A minibinder for the damage-inducible protein DinB

The target was DinB from Bacteroidota, or possibly one domain of it: MITFIEAFKKELEDEAKETRRMLKQVPTDKNDWAPHPKSMKLGVLAIHLAEIPDMIEIALLKYKWDFAEMEWDPKEFKTSEELLGYFDSSLKNAFNALEKSSDDSLMNEWVMCSGEQICLKTTKWEAVRHAFGQNAHHRAQLGVYLRLLDIPIPGPYGPSADETESMVN

The starting design was a helical minibinder of 77 residues: SFYIVLSFLFWAVERAVDEGEDLDVTEDAAPDLYVYRYAGKGGSYDDLTDEQKEEVEDILDELVDAYEERKEAKRRQ

A model of the two together, with the target as the first chain:
Amino acid sequence: MITFIEAFKKELEDEAKETRRMLKQVPTDKNDWAPHPKSMKLGVLAIHLAEIPDMIEIALLKYKWDFAEMEWDPKEFKTSEELLGYFDSSLKNAFNALEKSSDDSLMNEWVMCSGEQICLKTTKWEAVRHAFGQNAHHRAQLGVYLRLLDIPIPGPYGPSADETESMVN
Amino acid sequence: SFYIVLSFLFWAVERAVDEGEDLDVTEDAAPDLYVYRYAGKGGSYDDLTDEQKEEVEDILDELVDAYEERKEAKRRQ
């Protein structure tokens, strides 16, 4: 019987392959583009997607996340290598945290807070599941952005139209 | 990162609806998050630019909308 930690590692491996494929398609000269003034800009979305694996590290290695104590260091990228580097760094952090963890801790409480004020009470398990959901959601959002920019996209859960056309030729 | 914390605030909205709680904690936390981001620890809302204050108002509107939408969806079940 596979452990939950082993299942998380397998899912992270599979999802990371598809997320890397999508991130590779991000143009470096359109970071300020958005489909609507209220929508996240492309560069911001790409960085956010690249950093999502850090949520897994934070969930597993801490019992709380206090955003009043965070140091805010916004990231930018000018090259695809920089963007993929952020993803590889966050991915390494997530795998390292999974290596240090066991199923026994997954039902332990995890909180997000602002100083003394608790904003969210949940379990490490649910926080890790939330990170996987965020990855799938924002990867799909990125795919829509790239389609609107006429950039070919991969299909993470089946071939995209671009991939199907490539097969015919 | 900032957007990861923001995603957790939207998750907190869903949890509040599911547990029958109001939105007060999340509505207080969201402006604080933007103050921390733009003005740093020890800053205040008044330190934000008009454009940054508009971002705060937009996110508060989105949090309220998400709360009301989830309450309505739950009521129809």

Let's begin with the site. The binder's first helix lay across a largely hydrophobic stretch of the target, formed by M55, W65, F67, W110, M112 and L120 and bordered by the polar H48, E51, E126, H130 and Q134. Its second helix reached the target's F67, A68 and W72 at one end, and Q117 and C119 at the other.

All structures and binding effects here were computed, and none has been checked by experiment. Each mutant was built on the best design up to that point, which we'll call the parent, and compared with it. Mutations always refer to the binder.

1. We start in helix 2 with Y36->I. The tyrosine rested against the target's F67, A68 and W72 and hydrogen-bonded to its S114. Predicted affinity was far lower, and the parent stayed. The mutant could not be placed on the target with confidence, so there were no new contacts to read. Isoleucine is shorter, branches near the backbone and has no polar tip, so it may have been unable to reach and bond with this part of the target.

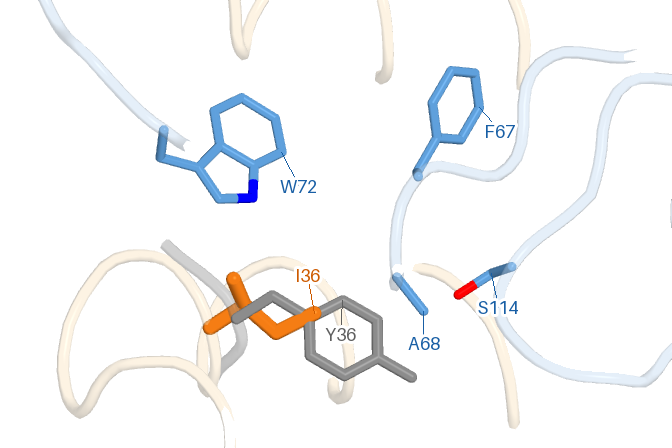
Y36->I near the target's F67, A68, W72 and S114, with the old side chain in gray, the new one in orange and target residues in blue. In every panel, a dashed line is a polar contact in that particular model; the text goes by what most predictions agree on, which may be fewer bonds.

2. Next came V5->L + S7->M, both in helix 1. The valine touched the target's W65, F67 and M70, and the serine its Q134. This pair was inferior by the score and was dropped. L5 added the target's M112 and M7 still met Q134, but the salt bridge from binder K41 to target E69 disappeared. Two larger side chains may have crowded the helix against the target, though their effects could not be separated.

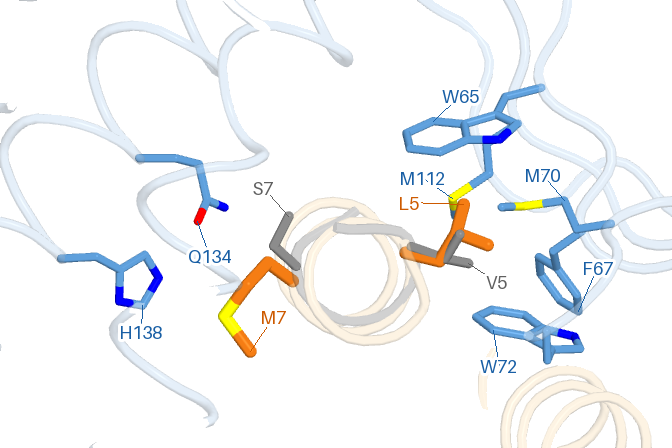
V5->L + S7->M among the target's W65, F67, M70, W72, M112, Q134 and H138.

3. Y3->Q + L9->W also altered helix 1. Y3 lay against the target's M40, V44 and H48, and L9 against its M112. The mutant proved far inferior by the score and was discarded. No reliable bound arrangement emerged. Losing the ring from a mostly nonpolar patch could have been responsible, as could forcing tryptophan into a space that had held leucine.

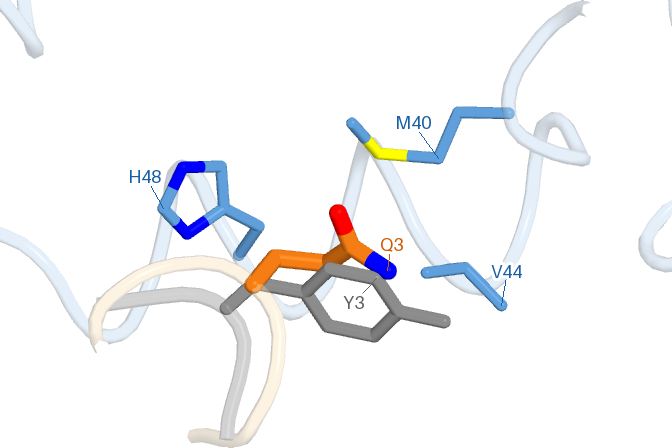
Y3->Q beside the target's M40, V44 and H48.

4. T26->V changed a helix 2 residue that had no lasting contact with the target. Predicted affinity was higher, and this mutant became the parent. The valine stayed clear of the target too, so contacts did not explain the gain. Replacing a hydroxyl with a methyl may have helped the binder's own packing, but that is a guess.

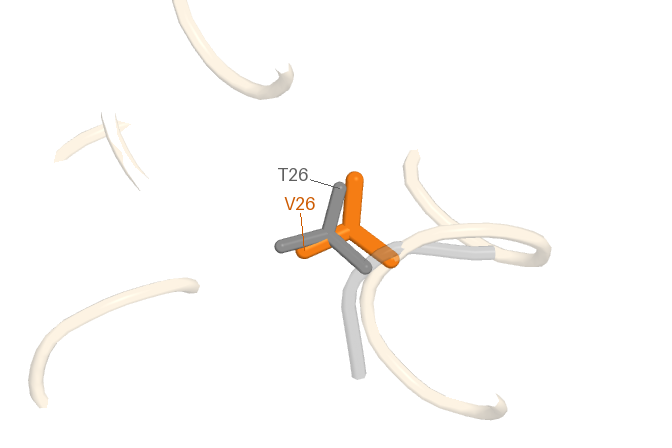
T26->V, with no target residue near enough to be drawn.

5. One position earlier was V25->I, where the valine in this parent touched the target's Q117. By the score the two designs were about level, so the parent stood. Isoleucine met the same glutamine, and its extra carbon apparently found nothing more to cover.

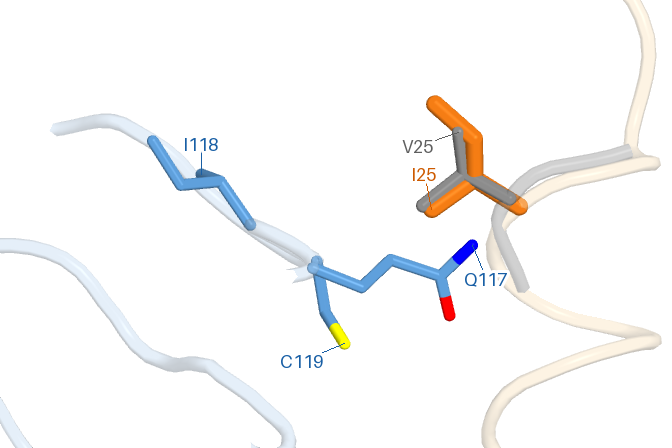
V25->I next to the target's Q117, I118 and C119.

6. W11->L + Y36->Q replaced an aromatic residue in each of the first two helices. W11 spread across the target's L120, T122, E126, A127 and H130, while Y36 touched F67 and A68 and hydrogen-bonded to S114. The mutant was superior by the score, and both mutations were carried forward. L11 retained only L120 and H130, and Q36 kept A68 and hydrogen-bonded to the backbone of the target's M70. Elsewhere, binder V5 reached M112 and S7 gained a hydrogen bond to H130 and contact with Q134, while S1 lost its bond to E51. Helix 1 may have settled differently, and glutamine offered a polar tip that isoleucine had lacked, but neither mutation could be credited alone.

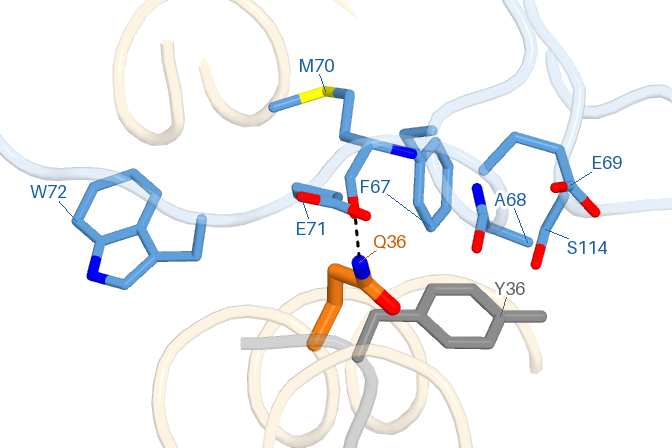
Y36->Q with the target's F67, A68, E69, M70, E71, W72 and S114.

7. E69->A concerned the binder's own E69, in helix 3, which did not engage the target. Predicted affinity was essentially unchanged, and the mutation was not kept. Alanine made no steady contact either, which suggested that this charge mattered little to the interface.

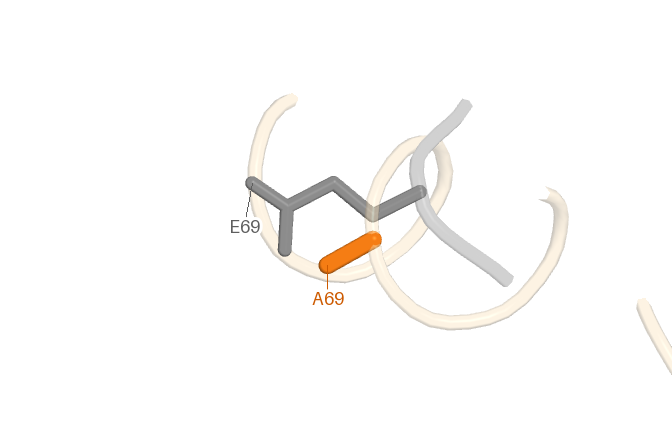
The binder's E69->A, too far from the target for any of its residues to be drawn.

8. V25->I came up again, now in a parent whose valine touched both Q117 and C119 of the target. The result by the score was a near tie, and valine remained. Isoleucine only grazed Q117, I118 and C119, while binder V5 picked up the target's W72. As before, slightly more bulk seemed to offer nothing against this strand.

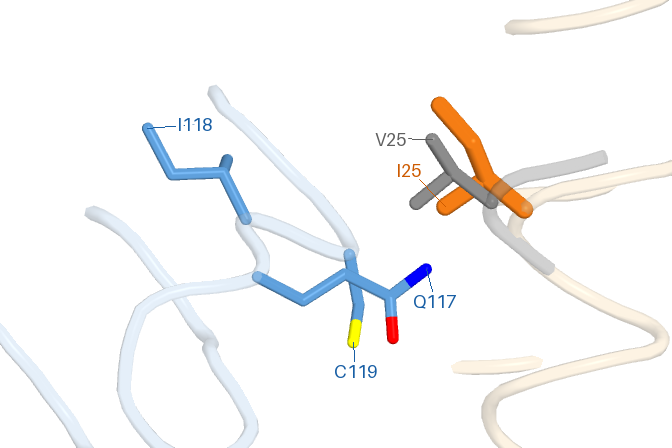
V25->I in the updated parent, alongside the target's Q117, I118 and C119.

9. With F8->M we reach the middle of the interface, where the phenylalanine in helix 1 was surrounded by the target's M55, W65, W110, M112, L120, A127 and H130. Predicted affinity held about steady, and the parent was retained. Methionine lost W65 and A127 but kept the rest, and binder V5 gained W72. A flexible hydrophobic chain could apparently fill this pocket about as well as a ring.

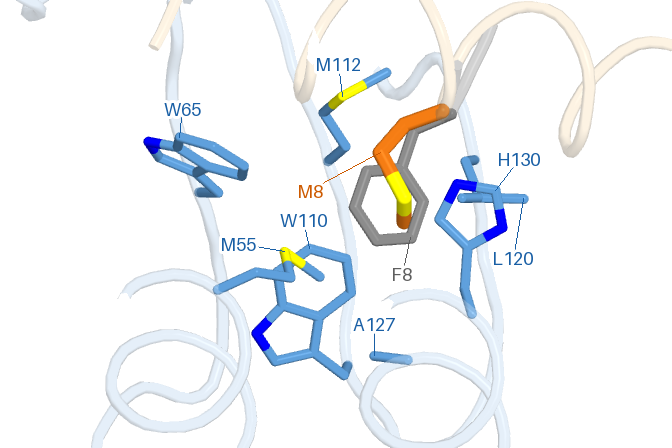
F8->M amid the target's M55, W65, W110, M112, L120, A127 and H130.

10. L11->F put a ring back where leucine was touching the target's L120 and H130. This mutant was comparable to the parent by the score and was set aside. Phenylalanine added the target's T122 and E126, and the bond from binder S1 to target E51 returned. The added neighbors were polar, so covering them with a nonpolar ring may have been worth little.

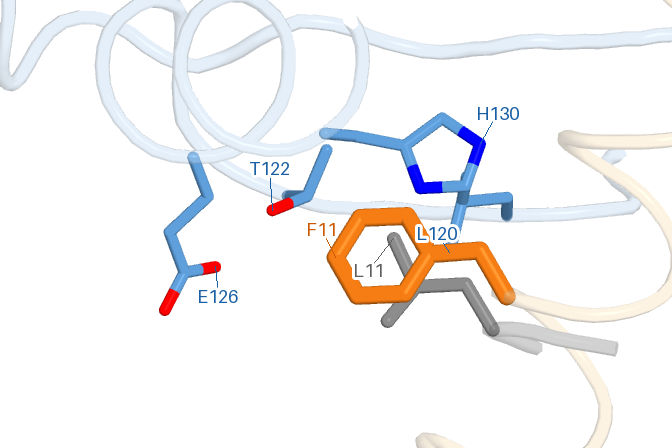
L11->F against the target's L120, T122, E126 and H130.

11. S7->Q lengthened a helix 1 serine that hydrogen-bonded to the target's H130 and touched its Q134. Predicted affinity came out lower, so serine stayed. Yet glutamine looked well connected: it touched the target's H48, hydrogen-bonded to Q134 and H138, and had a backbone bond to H130. Binder S1 regained E51, but R15 lost its salt bridge to the target's E126. A long side chain here may have shifted the helix, which would also fit the earlier mutant containing M7.

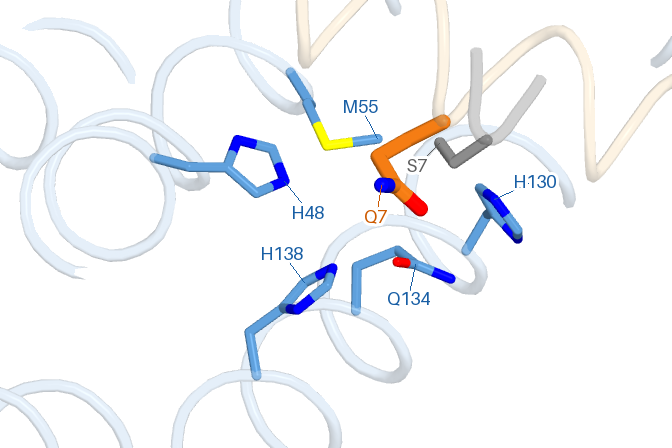
S7->Q with the target's H48, M55, H130, Q134 and H138.

12. Back in helix 2, R37->W replaced an arginine that just brushed the target's W72. The score showed no real difference, and the mutation was not adopted. Tryptophan did settle against the target's W72 and P74, but this loop lay at the rim of the site, where extra contact probably counted for little.

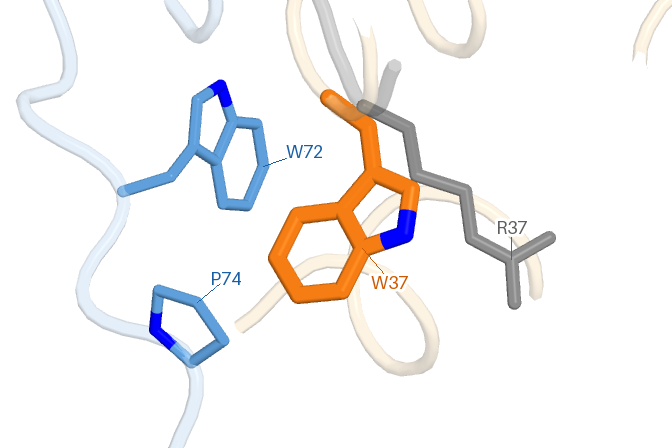
R37->W beside the target's W72 and P74.

13. F2->W enlarged a ring at the start of helix 1 that leaned on the target's W72. The mutant was inferior by the score and went no further. W2 still met W72, and binder V5 now did too, but V5 lost the target's M112, F8 lost L120 and V25 lost Q117. The bigger ring seems to have nudged the binder away from the target's strands.

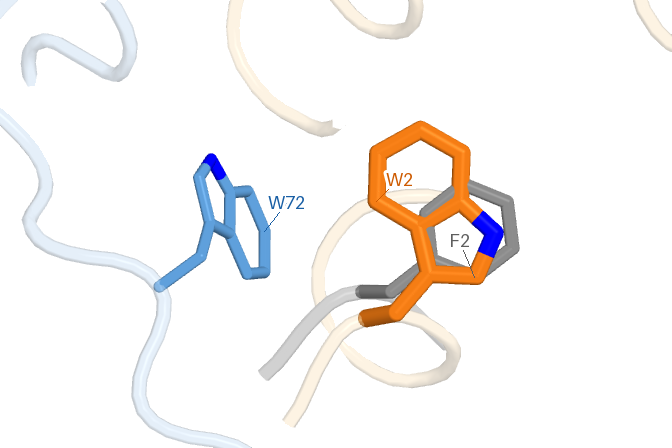
F2->W next to the target's W72.

14. K41->P fell in the loop after helix 2, where the lysine in this parent made only glancing contact with the target's A68. Predicted affinity scarcely moved, and the parent was kept. Proline had no persistent target contact, so the lysine had probably been contributing little.

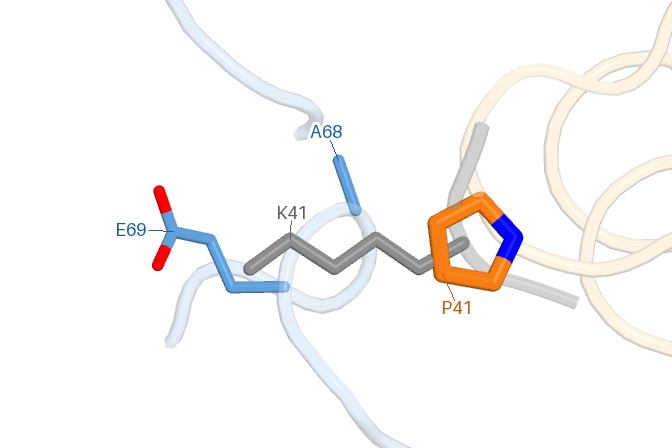
K41->P near the target's A68 and E69.

15. R15->K exchanged one positive side chain for another in helix 1, where arginine formed a salt bridge with the target's E126. Predicted affinity was higher, making this the new parent. Lysine preserved the bridge and also lay against the target's T122 and E126. Binder S1 recovered its bond to E51, while V25 lost Q117. The slimmer side chain may have fitted this edge more closely while supplying the same charge.

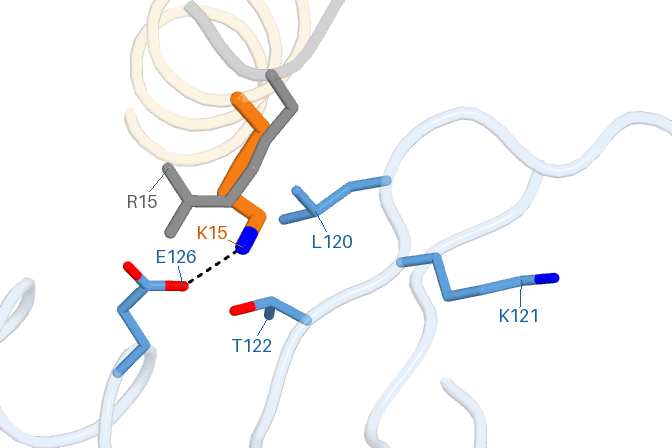
R15->K with the target's L120, K121, T122 and E126.

16. R37->Y brought a different ring to the arginine that skimmed the target's W72. Mutant and parent were roughly equal by the score, so arginine remained. Tyrosine made fuller contact with W72, but as with tryptophan, an aromatic group at the rim appeared to add little.

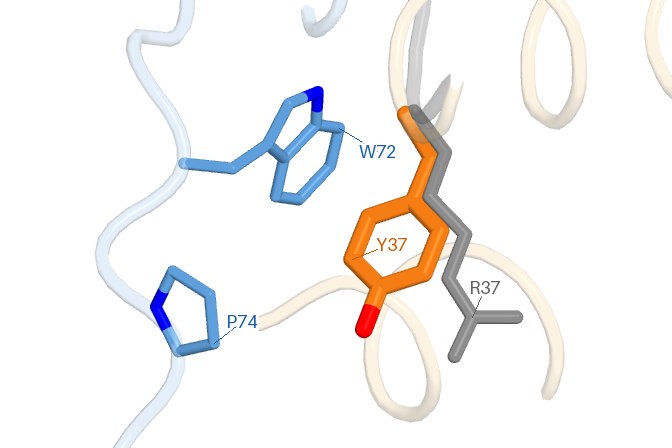
R37->Y beside the target's W72 and P74.

17. V5->W altered the helix 1 valine that sat against the target's W65, F67 and M112. The mutant was inferior by the score, and the parent stood. Tryptophan kept those neighbors and added the target's D66 and M70, while binder K15 reached L120. The wider contact did not account for the decline. Crowding was a plausible cause, consistent with the earlier mutant containing L5.

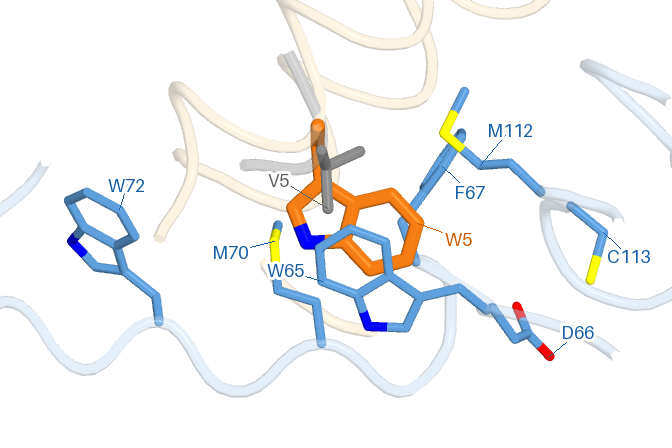
V5->W among the target's W65, D66, F67, M70, W72, M112 and C113.

The best design overall carried W11->L + R15->K + T26->V + Y36->Q. Its modeled interface was confident, and its predicted affinity was far higher than that of the starting design.

Its sequence was: SFYIVLSFLFLAVEKAVDEGEDLDVVEDAAPDLYVQRYAGKGGSYDDLTDEQKEEVEDILDELVDAYEERKEAKRRQ

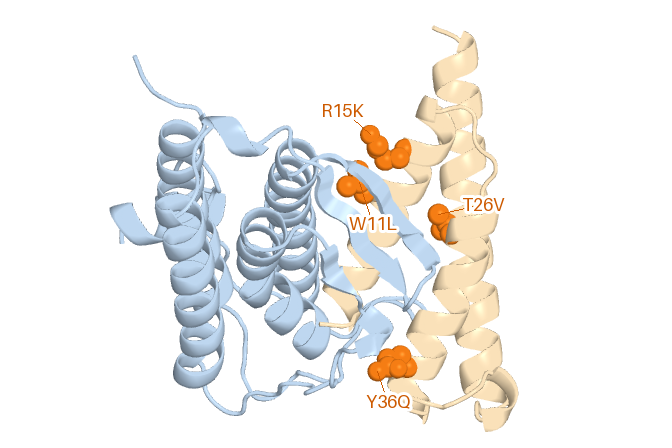
The final complex, with the target in pale blue, the binder in pale orange and the side chains that differ from the start as orange spheres.

So what does this target want from a binder? The predictions favored a closely fitted hydrophobic face on helix 1. At its center, position 8 took phenylalanine or methionine in the pocket lined by the target's M55, W110, M112 and L120. Around it were binder F2 against W72, Y3 against M40, V44 and H48, I4 against M55 and W65, and L9 against M112, although Y3 and L9 were only changed together and I4 never was. Small residues were preferred at 5 and 7, valine and serine respectively, and leucine or phenylalanine served at 11.

At the edges, the predictions favored lysine over arginine at 15, paired with the target's E126. Glutamine at 36, bonded to the target's backbone at A68 and M70, was favored in combination with L11. Valine was preferred to threonine at 26 despite making no steady target contact, and the changes tried at binder positions 25, 37, 41 and 69 made little difference.

The predictions argued against isoleucine at 36, the pairing of Q3 with W9, and added bulk at 2, 5 or 7, even where a larger side chain touched more of the target.